Substitutions in an antibody Fv against a bacterial tetratricopeptide repeat protein

The target, a bacterial tetratricopeptide repeat protein or possibly one domain of it: MNALKNSKDMAKKTPDMVGELIETGEFYILNQKYSEAVKVLKEARELDDSNPLLHYLYGLALEGTNDFEKAKREFRRALELDPDHTEAREHLDKLVGQ

The starting antibody Fv: VH: QVQLQQSGAELSKPGASVKMSCKASGYNLFSSVAHWIKQRPGQGLEWIGYIYPYLGSTEYNQNFKDKATLTADKSSSTAYMELSSLTSEDSAVYYCARLELEGSYWGQGTTLTVSS VL: DIQLTQSPSSLAVSAGDNVTMSCKSSQSPPNPSVANLTKAWYQQKPGQSPKLLIYWAHRRYSGVPDRFTGSGSGTDFTLTISRVQVEDLAIYYCHQILSGNTFGGGTKLEIK

In silico complex, binder last:
Amino acid sequence: MNALKNSKDMAKKTPDMVGELIETGEFYILNQKYSEAVKVLKEARELDDSNPLLHYLYGLALEGTNDFEKAKREFRRALELDPDHTEAREHLDKLVGQ
Amino acid sequence: QVQLQQSGAELSKPGASVKMSCKASGYNLFSSVAHWIKQRPGQGLEWIGYIYPYLGSTEYNQNFKDKATLTADKSSSTAYMELSSLTSEDSAVYYCARLELEGSYWGQGTTLTVSS
Amino acid sequence: DIQLTQSPSSLAVSAGDNVTMSCKSSQSPPNPSVANLTKAWYQQKPGQSPKLLIYWAHRRYSGVPDRFTGSGSGTDFTLTISRVQVEDLAIYYCHQILSGNTFGGGTKLEIK
């Protein structure tokens, strides 16, 4: 078999660390475990920070732990990556307007 | 493509146990939450519980704590639900599902018939 | 435990009508910042698995026509279907992911 097939097989064997961390953060947020969510979403951000969902979820987790300055940073980053992210804009506006 | 393929229909007697499966493809079930839902004929959807194998976490609807047991196998990307002490009230279609904030994926359902 | 109460339990309408159905949660969410995040609407046609229509209380899932509108906040949520079509014959369920995951009892929509 050629090198292209072997390359795809190697990619399938490597876990998606960023995707797994984001999904774990989502689980923690849904269970109101915001401190745990902060830890895993911080790790995801360090590995790949290009996903607007990551920044939105990290902002929610930071809000849940009352870290409002970092929450604003993350909601701004979500809006930079996706200017149409209504939920991030709503959260940012509330935090800025207080 | 994310797909959930459930095991085939089951016919059981009262008092027995049954174990049904839900095989995930297009992703590794180990890193995702698997939900189970019951639907009796002509009735609504009733949440049974979830298993999150990555964290070793399970949660059950109180009505199912003594009825259902959820497990998963990492190597086969398969979730399992075992129902014990079967009665006619357990006759239903059982779904496995991946229920996330921005999407959901459902298996085709497994029909369980419990008859004496 | 949280319960979701849907109303009406059923309705029959003509094609082209607008319909509204409601879902009420028995408890306020403990954190209102994530209340809408946990709310979804599902469509189940006869003989099929449920399909996601609306997530985050108001966002349409991919491929869902814009005649389906979700709205609401806190404990009160609505699904509106404008210009109902024959293929909209289904049972509609609200769902909450938070606090043990629960489904509403369903609203059966029939088209004359």
């Amino acid at each position: 078999m050629n090198a292209l097939k072997n390359s795809k097989d190697m990619a399938k064997k490597t876990p998606d660390m960023v995707g797994e961390l984001i999904e774990t953060g989502e689980f923690y947020i849904l269970n109101q475990k915001y401190s745990e969510a902060v830890k895993v979403l911080k790790e995801a951000r360090e590995l790949d920070d290009s996903n607007p969902l990551l920044h939105y979820l990290y902002g929610l987790a930071l809000e849940g732990t009352n870290d409002f300055e970092k929450a604003k940073r993350e909601f701004r980053r979500a809006l930079e990556l996706d200017p149409d992210h209504t939920e991030a804009r709503e959260h940012l506006d509330k935090l800025v307007g207080q | 493509q994310v797909q959930l393929q459930q095991s085939g229909a089951e016919l059981s007697k009262p008092g027995a146990s049954v174990k049904m499966s839900c095989k995930a493809s297009g992703y590794n079930l180990f890193s995702s939450v698997a939900h189970w839902i019951k639907q009796r004929p002509g009735q609504g959807l009733e949440w049974i519980g979830y298993i999150y194998p990555y964290l070793g976490s399970t949660e059950y609807n109180q009505n199912f704590k003594d009825k259902a047991t959820l497990t998963a196998d990492k190597s086969s990307s398969t979730a399992y639900m075992e129902l014990s002490s079967l009665t006619s009230e357990d006759s239903a279609v059982y779904y496995c599902a991946r229920l996330e904030l921005e999407g959901s994926y459902w298996g085709q359902g497994t029909t369980l018939t419990v008859s004496s | 435990d949280i319960q979701l109460t849907q109303s009406p339990s059923s309705l029959a309408v003509s094609a082209g009508d607008n319909v509204t159905m409601s879902c009420k949660s028995s408890q306020s969410p403990p954190n209102p910042s994530v209340a809408n995040l946990t709310k979804a609407w599902y469509q189940q046609k006869p003989g099929q698995s449920p399909k996601l229509l609306i997530y985050w209380a108001h966002r349409r899932y991919s491929g869902v026509p814009d005649r389906f509108t979700g709205s609401g906040s806190g404990t009160d949520f609505t699904l509106t279907i404008s210009r109902v079509q024959v293929e909209d014959l289904a049972i509609y369920y609200c769902h909450q992911i938070l606090s043990g995951n629960t489904f509403g009892g369903g609203t059966k929509l029939e088209i004359k």

Residues are numbered sequentially along each chain, not by an antibody scheme. Every structure and binding effect described here was computed, not measured.

The site was mostly helical. The heavy chain faced target Glu20, Glu23, Thr24, Glu26, Phe27 and Tyr28, while the light chain reached target Gln32, Tyr34, Tyr56, His85 and Glu87. Both chains touched target Leu30 and Leu53. Each step made one substitution in the reference, meaning the best design up to that point, and was judged against it.

Step 1. Owing to heavy p.Tyr52Leu, the modelled complex weakened greatly. In CDR-H2, the tyrosine had hydrogen-bonded to target Thr24 and rested against Thr24 and Phe27. With leucine, the antibody could not be placed reliably, so there were no new contacts to read. Leucine has neither a hydroxyl nor a ring, which suggests that one or both mattered. Tyrosine was kept.

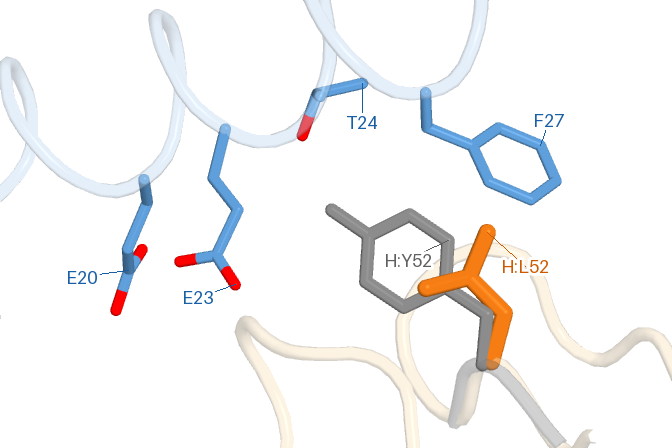
Heavy p.Tyr52Leu laid onto the reference pose, with the old side chain gray, the new one orange, and target Glu20, Glu23, Thr24 and Phe27 blue. Dashes in these pictures mark polar contacts in a single prediction; only those that persist from model to model count as bonds in the text.

Step 2. Heavy p.Leu55Tyr was expected to weaken the complex severely. This CDR-H2 leucine had lain against target Phe27 and Tyr28, and the variant yielded no trustworthy binding arrangement. Aromatic neighbours do not guarantee room for another ring, and the longer, stiffer tyrosine may not have fitted. The reference was unchanged.

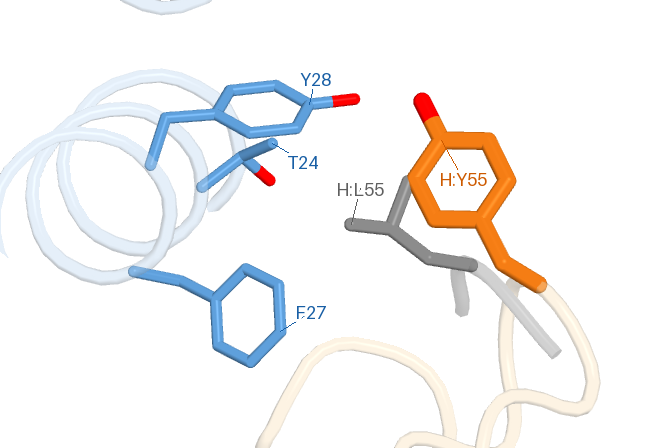
Heavy p.Leu55Tyr laid onto the reference pose, beside target Thr24, Phe27 and Tyr28.

Step 3. The light p.Asn31Trp variant gave a large loss of predicted affinity. The asparagine, in CDR-L1, had formed a hydrogen bond with target Tyr34, whereas tryptophan left the position of the antibody uncertain. Replacing a small amide with a bulky indole probably removed that bond and may have crowded the loop. Asparagine stayed.

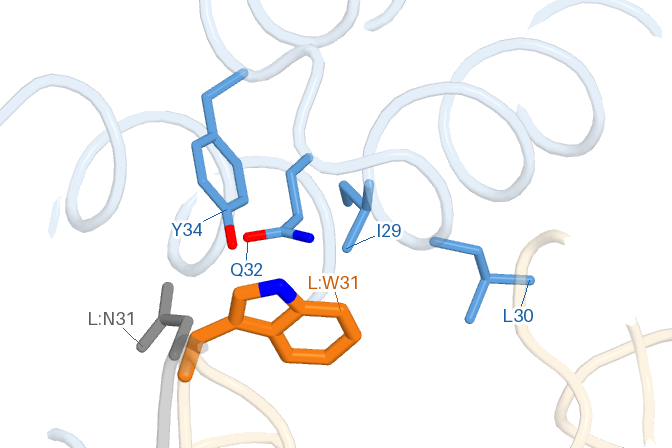
Light p.Asn31Trp with target Ile29, Leu30, Gln32 and Tyr34.

Step 4. In the predictions, light p.Leu37Phe looked like neither a better nor a worse binder than the reference. The CDR-L1 leucine had only grazed target Ile29, Tyr56 and Leu60, while phenylalanine settled against Ile29 and Leu30 and the antibody shifted. Heavy Tyr54 gained contact with target Glu20, and light Val34 with target Tyr34. However, heavy Glu102 and light Trp56 both left target Leu53, and heavy Glu100 approached the like charge of target Glu26. The gains and losses apparently cancelled, and the substitution was dropped.

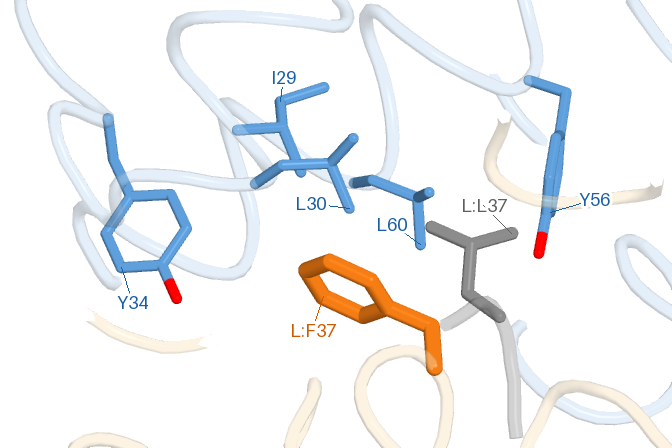
Light p.Leu37Phe with target Ile29, Leu30, Tyr34, Tyr56 and Leu60.

Step 5. Introducing light p.Leu37Ile raised the predicted affinity. Where leucine had made only glancing contacts, isoleucine packed against target Tyr56. The two are the same size, but isoleucine branches nearer the backbone, and that shape may have suited this part of CDR-L1 better. The variant became the reference.

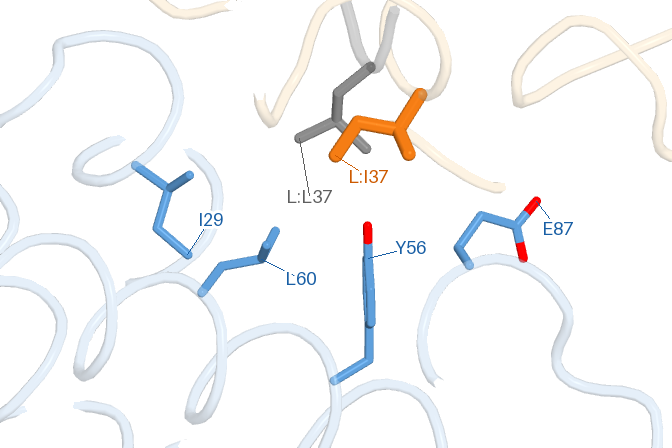
Light p.Leu37Ile with target Ile29, Tyr56, Leu60 and Glu87.

Step 6. Owing to light p.His58Asn, the computed complex weakened. The histidine, in CDR-L2, had hydrogen-bonded to target Glu87, but asparagine made no lasting contact with the target. An amide can also donate a hydrogen bond, so the likely problem was its shorter reach or different geometry. Histidine was retained.

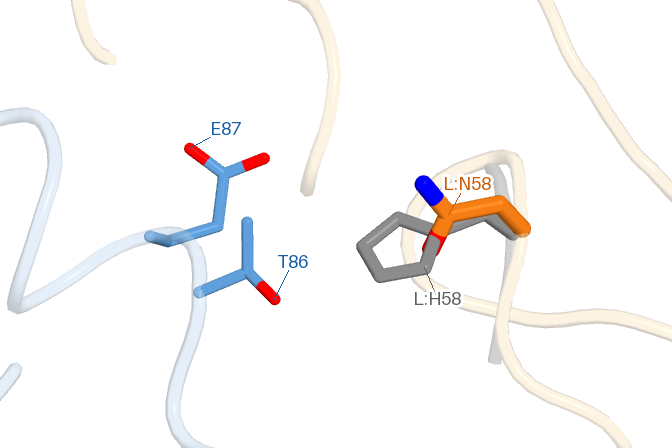
Light p.His58Asn with target Thr86 and Glu87.

Step 7. Heavy p.Tyr50Trp was expected to weaken the complex. Both the old and the new ring at this CDR-H2 position lay against target Phe27, so the contacts did not explain the loss. A larger aromatic surface was no advantage here, and tyrosine stayed.

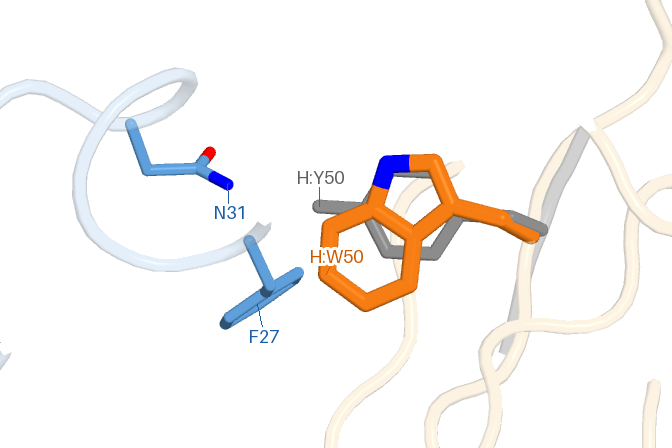
Heavy p.Tyr50Trp with target Phe27 and Asn31.

Step 8. The heavy p.Ser32His variant came out about level in predicted affinity. In CDR-H1, serine had hydrogen-bonded to target Glu23, and histidine leaned against the same residue instead. The added packing may have made up for the lost bond. With no clear gain, the reference kept serine.

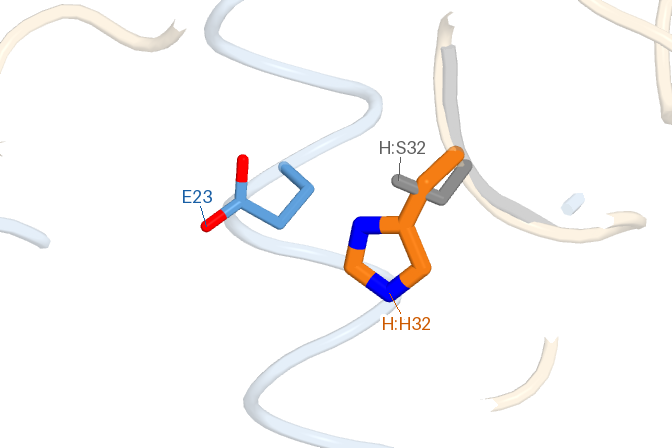
Heavy p.Ser32His with target Glu23.

Step 9. Heavy p.Ser32Arg looked like a far worse binder than the reference in the predictions. In place of the arrangement in which serine bonded to target Glu23, no dependable pose emerged. Arginine complements glutamate in charge, but it also needs room to bring its tip to the carboxylate. It was perhaps too long for a position that had accepted serine and histidine, and it was not kept.

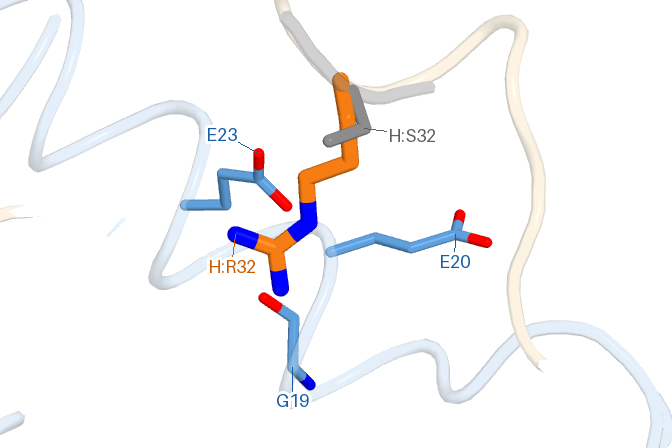
Heavy p.Ser32Arg laid onto the reference pose, beside target Gly19, Glu20 and Glu23.

Step 10. Introducing light p.Ile97Leu into CDR-L3 raised the computed affinity. Both isomers touched target Leu30, so the contacts alone gave no reason for the gain. Leucine may simply have fitted that hydrophobic surface more comfortably. It was carried forward, joining light Ile37 in the new reference.

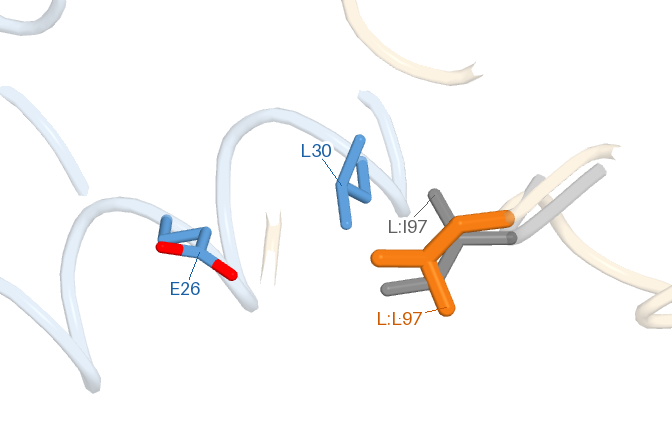
Light p.Ile97Leu with target Glu26 and Leu30.

Step 11. With light p.Arg59Thr, the modelled complex weakened. The CDR-L2 arginine had formed a salt bridge with target Glu87, whereas the short, neutral threonine found no consistent partner. Light His58 also lost its hydrogen bond to that glutamate, and a new contact between light Ile37 and target Glu87 evidently did not compensate. Together with step 6, this suggested that the glutamate was best served by both polar partners. Arginine stayed.

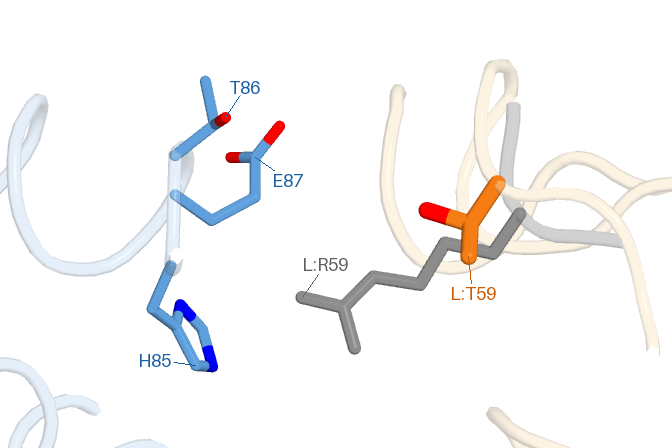
Light p.Arg59Thr with target His85, Thr86 and Glu87.

Step 12. Light p.Leu98Ile was expected to leave the complex about as strong as before. In the reference, this CDR-L3 leucine only brushed target Leu30. Isoleucine had no persistent contact, while light Asn31 gained one with target Gln32. There was probably little to lose at so marginal a contact, and the reference was unchanged.

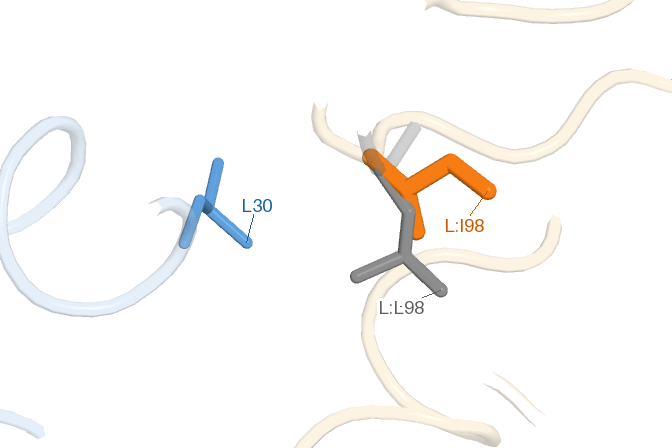
Light p.Leu98Ile with target Leu30.

Step 13. The light p.Ile37Leu variant, a reversal of step 5, lost predicted affinity. This time leucine lay against target Tyr56, as isoleucine did, so merely touching that ring could not account for the difference. The preference for isoleucine had now held with either residue at light position 97, possibly through finer effects on fit or loop shape. Isoleucine remained.

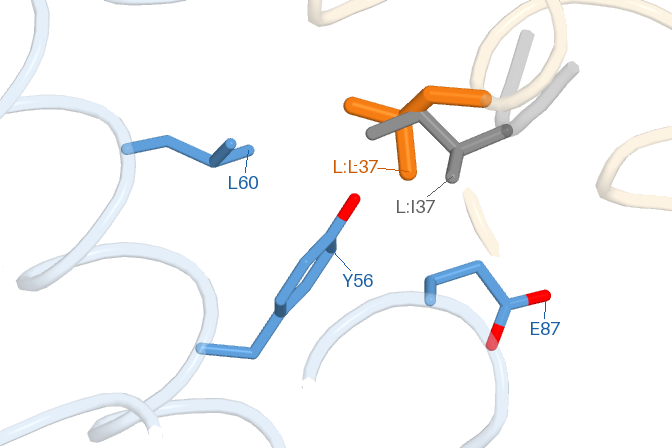
Light p.Ile37Leu with target Tyr56, Leu60 and Glu87.

Step 14. In the predictions, heavy p.Glu100Arg looked like a far better binder than the reference. The CDR-H3 glutamate had held a negative charge close to target Glu23. Arginine lay against both target Glu23 and Glu26 and formed a salt bridge with each. The gain was probably so large because one substitution both removed a repulsion and supplied an attraction. Its contrast with step 9, beside the same target glutamate, suggested that placement mattered as much as charge. The variant became the reference.

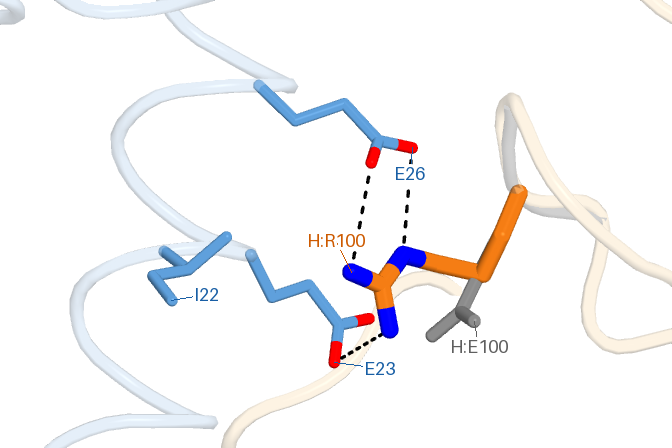
Heavy p.Glu100Arg with target Ile22, Glu23 and Glu26.

Step 15. Introducing heavy p.Leu101Glu sharply lowered the predicted affinity. This CDR-H3 leucine had packed against target Glu26 and Leu30, with a backbone hydrogen bond to Glu26. Glutamate still touched both, but the bond was gone, its charge sat near that of Glu26, and the antibody took a different pose. Repulsion and a poorer match to the nonpolar Leu30 were the likely causes. Leucine was kept.

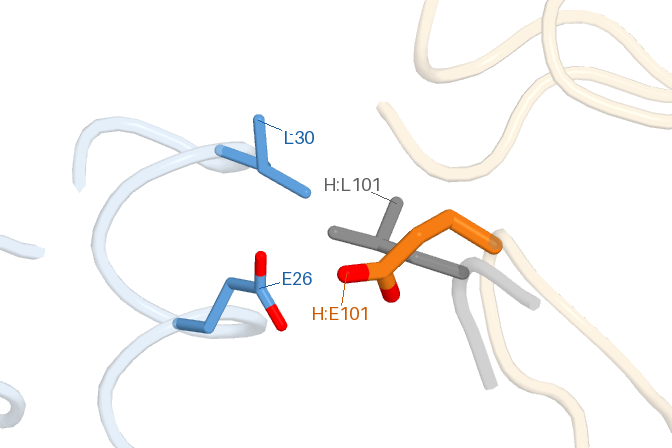
Heavy p.Leu101Glu, with the reference laid onto the variant's pose, beside target Glu26 and Leu30.

Step 16. Owing to light p.Leu97Asp, the computed complex weakened. Aspartate still met target Leu30 from CDR-L3, but a carboxylate is costly to strip of water against a hydrophobic side chain. Elsewhere, new hydrogen bonds joined light Ser33 to target His91, and light Ser99 to target Leu30 and Gln32. Heavy Arg100 lost its packing against target Glu26. The extra bonds apparently did not offset these costs, and leucine stayed.

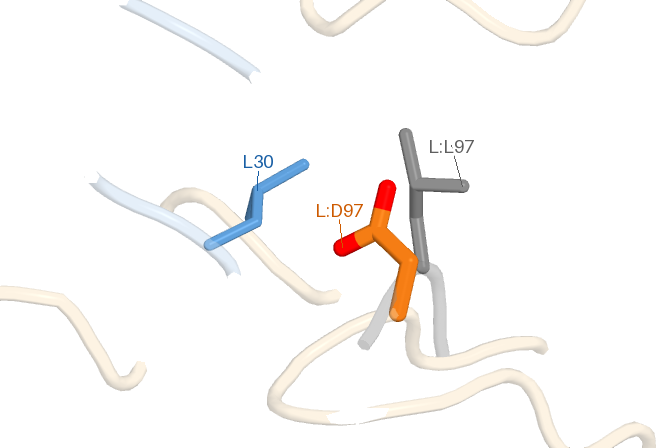
Light p.Leu97Asp with target Leu30.

The best design was the reference set in step 14, carrying light p.Leu37Ile, light p.Ile97Leu and heavy p.Glu100Arg. It was predicted to bind far better than the starting antibody, and its interface was modelled with confidence.

Its sequence: VH: QVQLQQSGAELSKPGASVKMSCKASGYNLFSSVAHWIKQRPGQGLEWIGYIYPYLGSTEYNQNFKDKATLTADKSSSTAYMELSSLTSEDSAVYYCARLRLEGSYWGQGTTLTVSS VL: DIQLTQSPSSLAVSAGDNVTMSCKSSQSPPNPSVANITKAWYQQKPGQSPKLLIYWAHRRYSGVPDRFTGSGSGTDFTLTISRVQVEDLAIYYCHQLLSGNTFGGGTKLEIK

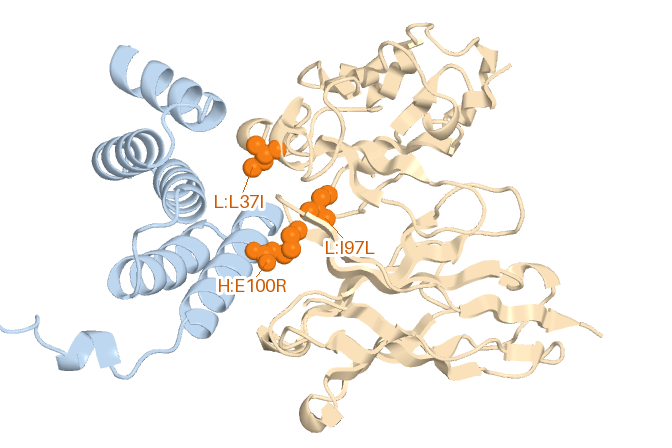
The whole final complex, with the target pale blue, the antibody pale orange and the substituted side chains as orange spheres.

Above all, the predictions favored well-placed positive charge opposite the target's glutamates. Heavy Arg98 and Arg100 met target Glu23, with Arg100 also reaching Glu26, while light Arg59 and His58 shared target Glu87. They favored aliphatic side chains of a particular shape as well: leucine at heavy 101 and light 97 against target Leu30, leucine at heavy 55 against target Phe27 and Tyr28, and isoleucine at light 37 against target Tyr56. Tyrosine was preferred at heavy 50 and 52 around target Phe27, and asparagine at light 31 beside target Tyr34. Light Trp56 spanned target Leu53, Tyr56, His85 and Glu87, although it, like heavy Arg98, was never varied.

The predictions disfavored acidic residues at heavy 100, heavy 101 and light 97, arginine at heavy 32, and the larger aromatics tried at heavy 50, heavy 55 and light 31. They also went against shorter side chains that gave up the polar contacts of heavy 52, light 58 and light 59.